# Minibinder design review: a uracil-DNA glycosylase-like target

The target was a uracil-DNA glycosylase-like domain-containing protein from Pseudomonadota.

Target sequence: MTLDELSVAIRSCRRCEHKLAEYGVEPRPIFWGAAEYPVVVIGQAPGITEYRENAPFQGAAGKSLRALFESCGLADFDRKVYQTSVAKCFPGRQANSSTDRRPSASEVKNCAPFLVSQLALLKPRLIVILGSLAWESFASIREREEPGYCMAQFQKKIPKTLRVSDLVGRRFQWKDAIVLPMIHPAGSANGARAKHPKLDLMSKRLLQEELEKI

Starting minibinder sequence: MAELTVLSKGDRTYRVEIEDPDEEFKDDRGNDWLFFEVELYDPSKPKRPARDLEIFVKVTESTTKEEIERLILEKAAKFLERYFRGAKVEIKE

Predicted starting complex, target first:
């Protein structure tokens, strides 16, 4: 399967249709990029702006991610970085909420085979993972490939118990790629960054260092 | 005060002011780091920075202030070389 064929399959996916309908949202998978630059960003899910525009890197979250990479020395972020997420469809919002809904476990499960296939075809040298849901998914996939991984790396059997201090500011490996868990630069994660300012800085330094190697 | 000149068609010069570090921290291997938010100014528009850079400098007890400043300028120059697609950048103090 080629990356283009995978992309068509993802964009045609309606697996979460019934759950999304509860929130008035249509299945509209969002991801972007080409295989020509070896950097992938994995987030939690698209936001409402990405959904409305049917495009990644929109809205405030997209701007903050772009600014992060540019401040760490990467020119041409929009052209170079492949963006995907553990749930590729905008999950909607709770009634009377201005914040996006967290994708359900079943939505992440339905979407996970696409993420595995994307990484297998892209073969990145650097993977940046943003947010707790994406970190949990990374750890679960690695544990499935290498039983005992989570105990060896984190002294924990269940990936969902991973804390920011277990992950952020450290390098991990996925096949030949360096994996950098980071706190999302968007305003919705301001509280997490304020709680862990040194870990946030450590992760930015690692991002800059790994980008310089490419 | 230092200046970084991007050598291209219609050269561009940026002014750089290096101040005290904004943060310091130790990484997971025990190395000490200084963190700087570095602003590059276009001299024709001196009240607004043209760019904001996040610069990390690895230090030891023997690292001098002069060495730190040189590393900051080198990292800023490299950013500009990448931003302007491999243009050569000169540093002038």
């Amino acid at each position: 399967m080629t990356l283009d064929e995978l992309s068509v399959a993802i964009r045609s996916c309606r697996r979460c249709e019934h759950k999304l309908a509860e929130y008035g949202v249509e299945p509209r998978p969002i991801f972007w990029g080409a295989a020509e630059y070896p950097v992938v960003v994995i987030g939690q899910a698209p936001g409402i702006t990405e959904y409305r525009e049917n495009a990644p890197f929109q809205g405030a979250a997209g701007k903050s991610l772009r600014a992060l990479f540019e401040s760490c020395g990467l020119a041409d972020f929009d052209r170079k970085v492949y963006q995907t997420s553990v749930a590729k469809c905008f999950p909607g919002r709770q009634a009377n909420s201005s914040t996006d809904r967290r994708p359900s476990a079943s939505e992440v499960k339905n979407c996970a085979p696409f993420l595995v296939s994307q990484l297998a075809l892209l073969k990145p040298r650097l993977i940046v993972i943003l947010g707790s849901l994406a970190w949990e998914s990374f750890a679960s996939i690695r544990e499935r490939e290498e039983p005992g991984y989570c105990m060896a790396q984190f002294q924990k059997k269940i990936p969902k118990t991973l804390r920011v201090s277990d992950l952020v500011g450290r390098r991990f490996q996925w096949k030949d790629a360096i994996v950098l868990p980071m706190i999302h630069p968007a305003g919705s994660a301001n509280g997490a960054r304020a709680k862990h300012p040194k870990l946030d800085l450590m992760s930015k330094r690692l991002l800059q260092e790994e980008l310089e190697k490419i | 005060m230092a200046e970084l000149t991007v050598l291209s068609k219609g050269d561009r010069t940026y002014r750089v002011e290096i101040e005290d570090p904004d943060e310091e921290f130790k990484d997971d291997r025990g190395n000490d780091w200084l963190f700087f938010e570095v602003e590059l100014y276009d001299p024709s528009k001196p009240k607004r920075p043209a760019r904001d850079l996040e610069i990390f400098v690895k230090v030891t007890e023997s690292t001098t202030k002069e060495e730190i400043e040189r590393l900051i300028l080198e990292k800023a120059a490299k950013f500009l070389e990448r931003y302007f697609r491999g243009a050569k950048v000169e540093i002038k103090e």

All structures and outcomes described here were computed, and none was measured in an experiment.

## Binder strands 3 and 5

The first variant combined F25I+E54P. The binder's Phe25, on strand 3, lay against target Lys198, Leu201, Met202 and Arg205. Its Glu54, on strand 5, touched and hydrogen-bonded to target Ser71, formed a salt bridge with Lys204 and made a backbone hydrogen bond to Gln208. Relative to the starting design, the pair was predicted to bind better.

Ile25 kept the old contacts except Arg205. Pro54 still touched Ser71 and bonded to Gln208, but gave up the salt bridge and the hydrogen bonds to Ser71. Elsewhere, binder Arg85 no longer sat near the like charge of target Arg79. Isoleucine suits a strand and proline restricts the backbone, so either may have helped, but their effects could not be separated. Both swaps were carried forward.

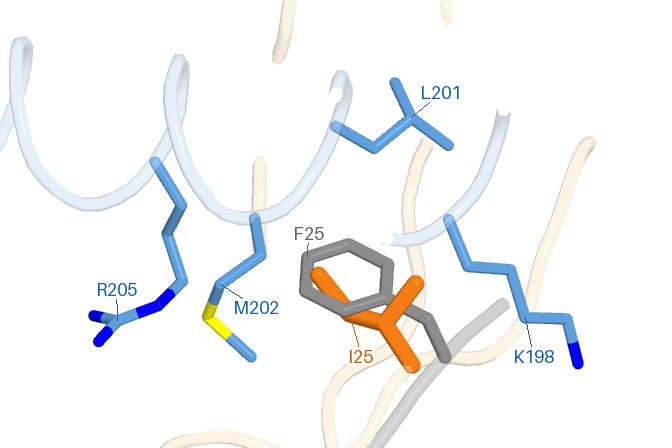
F25I is shown with target Lys198, Leu201, Met202 and Arg205, with the old side chain in gray, the new one in orange and target residues in blue. Here and below, any dashes link polar atoms that lie close in one sampled model; only those that persist from model to model count as bonds in the text.

## The binder helix near target Cys72 and Glu212

F79L changed a residue on the binder helix whose ring rested on target Ser71 and Gly73. With this swap, predicted binding improved. Leu79 settled against target Cys72 and Gln208, and binder Tyr83 gained a contact with target Gly73. The smaller, branched side chain probably fitted between the target helices more easily than a flat ring. F79L became part of the best design so far.

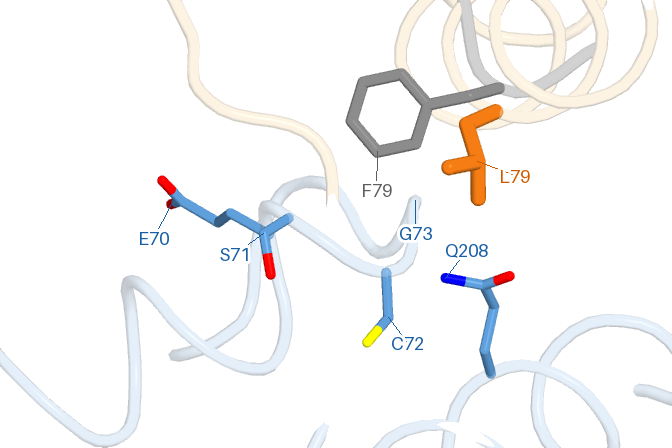
F79L is shown with target Glu70, Ser71, Cys72, Gly73 and Gln208.

K78R replaced the neighboring binder lysine, which had no consistent contact with the target. The variant came out this way: it was expected to bind about as well as the best design so far. Arg78 only grazed target Glu212, and exchanging one long, positive side chain for another apparently added little. Lys78 stayed.

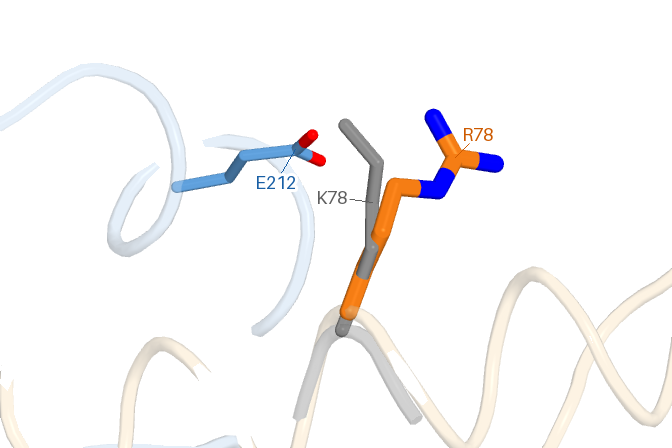
K78R is shown with target Glu212.

## The binder sheet and the target helix around Arg205

D27W put a tryptophan on binder strand 3, where Asp27 had formed a salt bridge with target Arg205. The variant showed greatly reduced binding in the prediction. Trp27 merely brushed target Lys198, and binder Glu23 lost its contact with target Leu201. The likely cause was the loss of the charge pair, with a bulky ring finding no useful place to sit. Asp27 was retained.

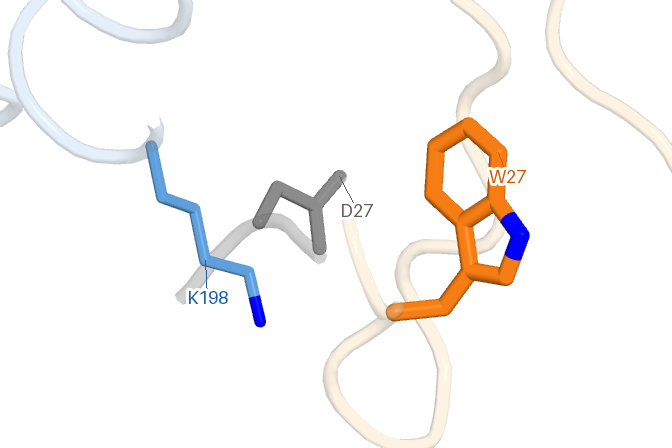
D27W is shown near target Lys198, with the old binder laid onto the new pose.

K26D reversed the charge of binder Lys26, which made only glancing contact with target Met202. Relative to the best design so far, it was predicted to bind worse. Asp26 touched Met202 just as lightly, so the contacts did not explain the drop. Aspartate's poor fit to strands, or extra negative charge in an already acidic stretch, may have mattered. The swap was dropped.

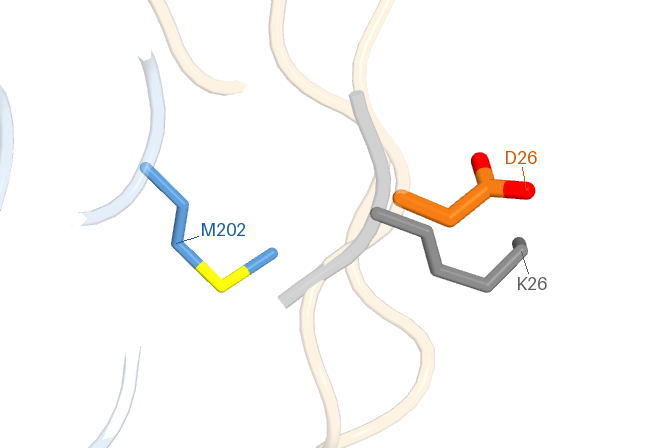
K26D is shown with target Met202.

F56D+L79I altered both the binder's sheet and its helix. Phe56 had lain against target Leu201, Lys204 and Arg205, and Leu79 against target Cys72 and Gln208. With these swaps, predicted binding suffered badly. The binder could no longer be placed reliably on the target, so no new contacts could be assigned. A short, charged aspartate would be a poor substitute for a ring covering leucine and the hydrocarbon stems of lysine and arginine, although L79I could also have contributed. Neither swap was kept.

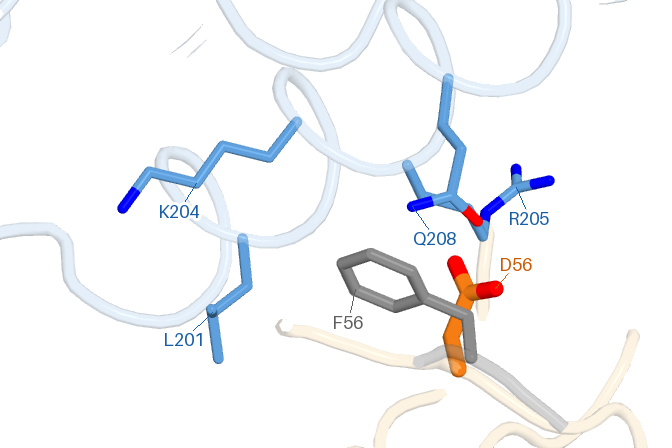
F56D is shown with target Leu201, Lys204, Arg205 and Gln208, with the variant laid onto the earlier design's pose.

W33D replaced the tryptophan on binder strand 4 that leaned on target Arg205. For this variant, the prediction was that it bound far worse. No dependable bound arrangement emerged. Aspartate can pair with arginine in principle, but the result suggested that the broad tryptophan ring was needed, whether to cover Arg205 or to support the binder's own sheet. Trp33 stayed.

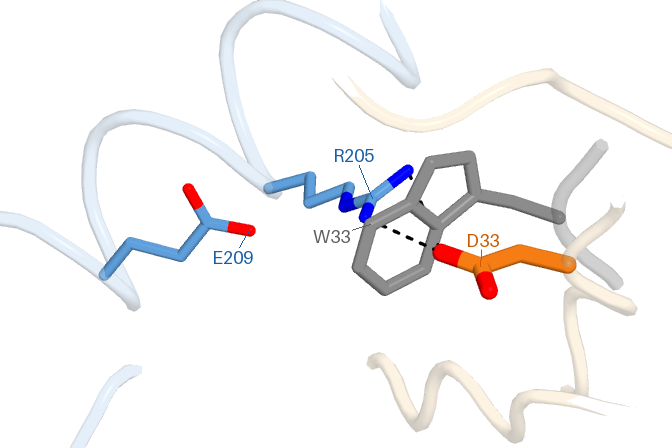
W33D is shown with target Arg205 and Glu209.

L53S changed a leucine on binder strand 5 that only skimmed target Ser71. The variant showed reduced computed binding. Ser53 made no lasting contact with the target. The loss of so light a touch hardly explained the result, and the leucine may instead have helped hold the binder's fold in shape. The swap was set aside.

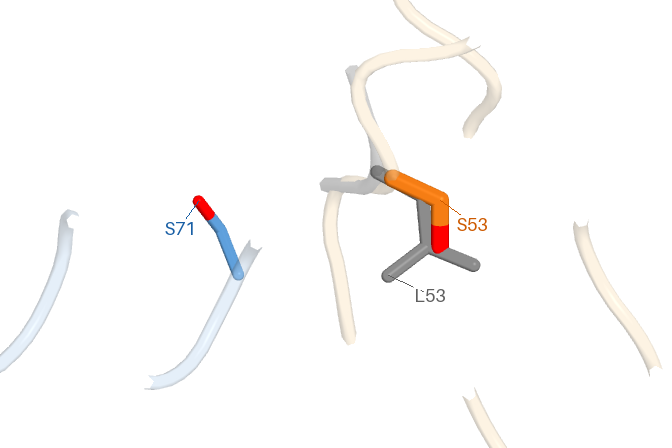
L53S is shown with target Ser71.

E23H+D27L removed two acidic side chains from binder strand 3. Glu23 had rested on target Lys198 and Leu201, while Asp27 supplied the salt bridge to target Arg205. Relative to the best design so far, the pair was predicted to bind far worse, and its position on the target was uncertain. Leucine cannot form a salt bridge, so the result agreed with D27W, though a contribution from His23 could not be excluded. Both swaps were discarded.

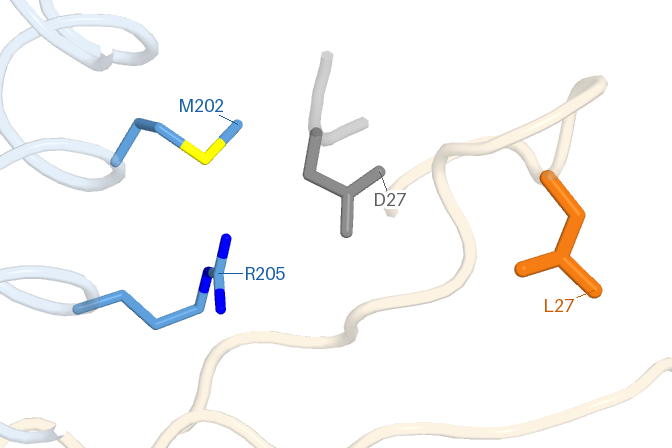
D27L is shown with target Met202 and Arg205, with the variant laid onto the earlier design's pose.

## The target helix from Leu201 to Glu212

R82Y exchanged the arginine on the binder helix that lay alongside target Glu212. On this swap, modelled binding suffered severely. The variant had no trustworthy placement from which to read contacts. A flexible, positive side chain probably suited this acidic end of the target helix better than a rigid, neutral ring. Arg82 was retained.

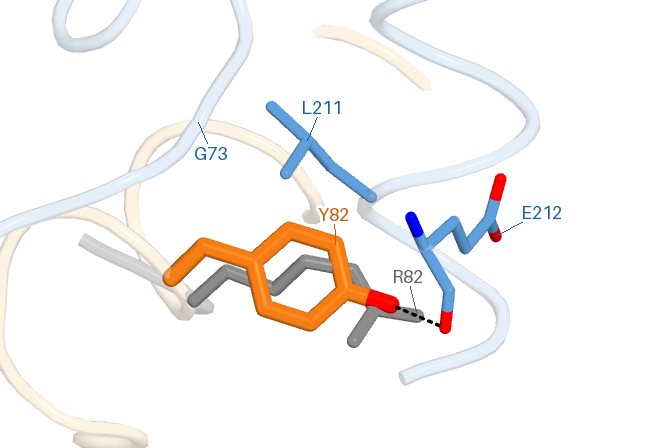
R82Y is shown with target Gly73, Leu211 and Glu212.

F56H changed binder Phe56 alone, replacing the ring that covered target Leu201, Lys204 and Arg205. The variant came out this way: it was expected to bind far worse. Its bound position could not be established. Histidine is aromatic but smaller and more polar than phenylalanine, so this result, like that of the variant containing F56D, pointed to a need for a substantial nonpolar surface. Phe56 stayed.

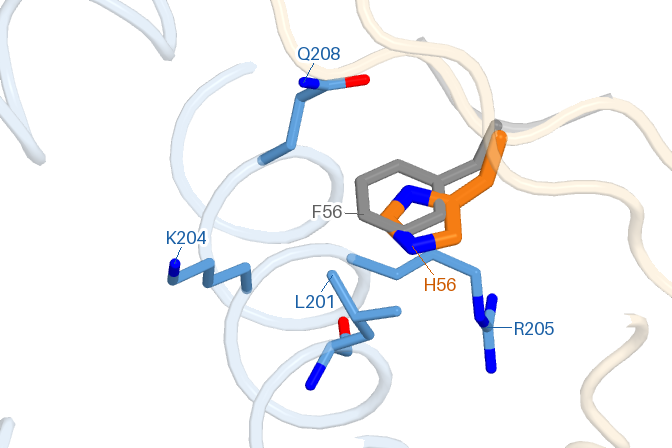
F56H is shown with target Leu201, Lys204, Arg205 and Gln208, with the variant laid onto the earlier design's pose.

## Around the target loops at Gly73 and Arg170

Y83L replaced a tyrosine on the binder helix that spread across target Glu70, Gly73, Leu74 and Ala75. The variant showed improved binding in the prediction. Leu83 touched only Glu70 and Gly73, while binder Arg82 gained a hydrogen bond to the backbone of target Leu211. The more compact side chain may have preserved the useful packing while letting its neighbor settle into place. Y83L joined the best design so far.

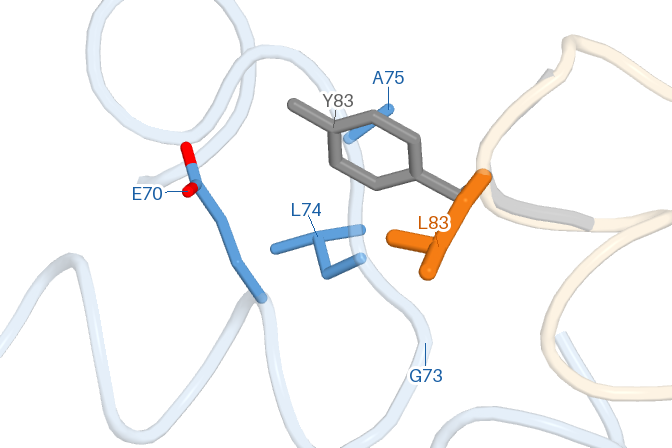
Y83L is shown with target Glu70, Gly73, Leu74 and Ala75.

K26P+D28I changed binder Lys26, which lightly touched target Met202, and binder Asp28, a loop residue just within reach of target Arg170. Relative to the best design so far, the pair was predicted to bind worse. Pro26 grazed target Lys198 and Met202, and Ile28 had no persistent contact. These marginal contacts explained little. Proline, like the aspartate tried earlier at position 26, may have disturbed strand 3, but the effect of D28I was not isolated. Neither swap went forward.

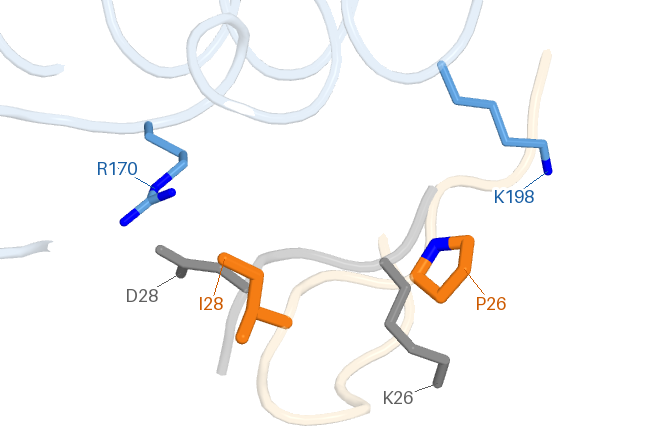
K26P+D28I is shown with target Arg170 and Lys198.

L83E introduced a charge where binder Leu83 sat against target Glu70 and Gly73. With this swap, computed binding suffered heavily. Glu83 made only faint contact with target Glu70, Gly73 and Ala75. It probably both lost nonpolar packing and was repelled by Glu70, a problem that neither tyrosine nor leucine would have faced. Leu83 was retained.

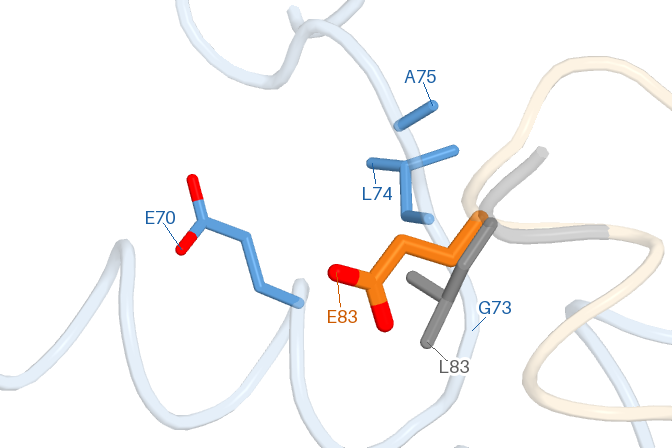
L83E is shown with target Glu70, Gly73, Leu74 and Ala75.

## Binder strand 4 and the binder loops

F35Y+S62A changed binder Phe35, which rested on target Leu201, and binder Ser62, a loop residue with no regular target contact. For this variant, the prediction was that it bound about the same. Tyr35 still rested on Leu201, and Ala62 remained out of contact. The preserved ring seemed to do the same job with a hydroxyl added. The best design so far stayed as it was.

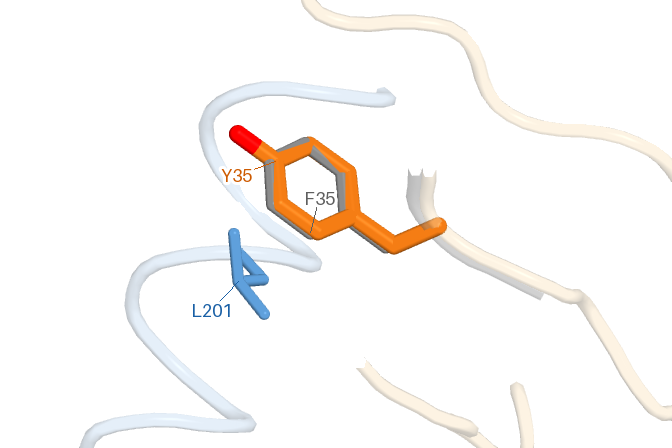
F35Y is shown with target Leu201.

K45R replaced a binder loop lysine that had no stable contact with the target. The variant showed essentially unchanged predicted binding. Arg45 also stayed clear of the target, which probably explained why this conservative swap made little difference. It was not adopted.

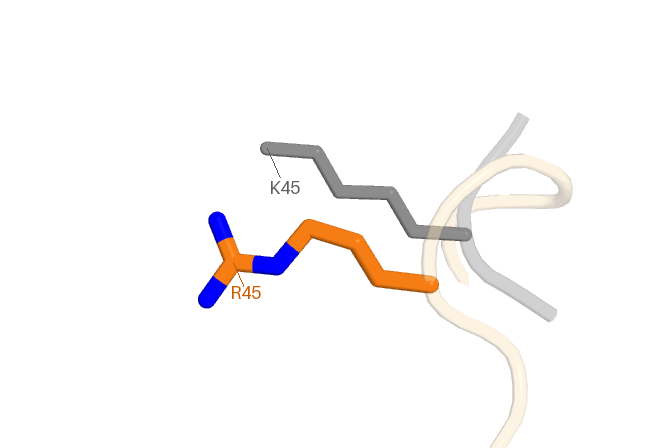
K45R is shown with no target residue close enough to be drawn.

## The whole interface

The best design overall carried F25I+E54P+F79L+Y83L. It was predicted to bind far better than the starting design, and its interface was modelled with confidence.

Final sequence: MAELTVLSKGDRTYRVEIEDPDEEIKDDRGNDWLFFEVELYDPSKPKRPARDLPIFVKVTESTTKEEIERLILEKAAKLLERLFRGAKVEIKE

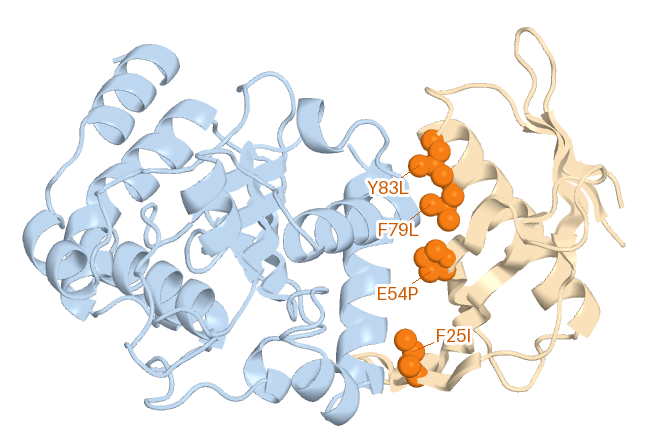
The final complex is shown with the target in pale blue, the binder in pale orange and the side chains that differ from the start as orange spheres.

The predictions favored a nonpolar binder sheet laid against the target helix from Lys198 to Arg205. Binder Ile25, Phe35 and Phe56 gathered around target Leu201, while binder Trp33 and Phe56 touched target Arg205 and binder Asp27 paired with its charge. Single swaps gave the clearest support for an acid at position 27, a large ring at 33 and a nonpolar ring at 56. Position 35 appeared to accept either phenylalanine or tyrosine, and Ile25 and Pro54 were supported only as a pair.

On the binder helix, the predictions favored leucine over the original aromatic residues at 79 and 83, facing the target around Glu70 to Gly73. They also favored keeping binder Arg82, which in the final model hydrogen-bonded to the backbones of target Gly73 and Leu211. Binder Lys78 formed a salt bridge with target Glu212 in that model, although arginine had served about equally when tried.

The changes to avoid, on these predictions, were removing the acidic partner of target Arg205, putting smaller polar residues at binder positions 33 or 56, replacing Arg82 with tyrosine and placing an acid at 83. The predictions also favored leaving binder Lys26 and Leu53 alone, even though both had little contact with the target.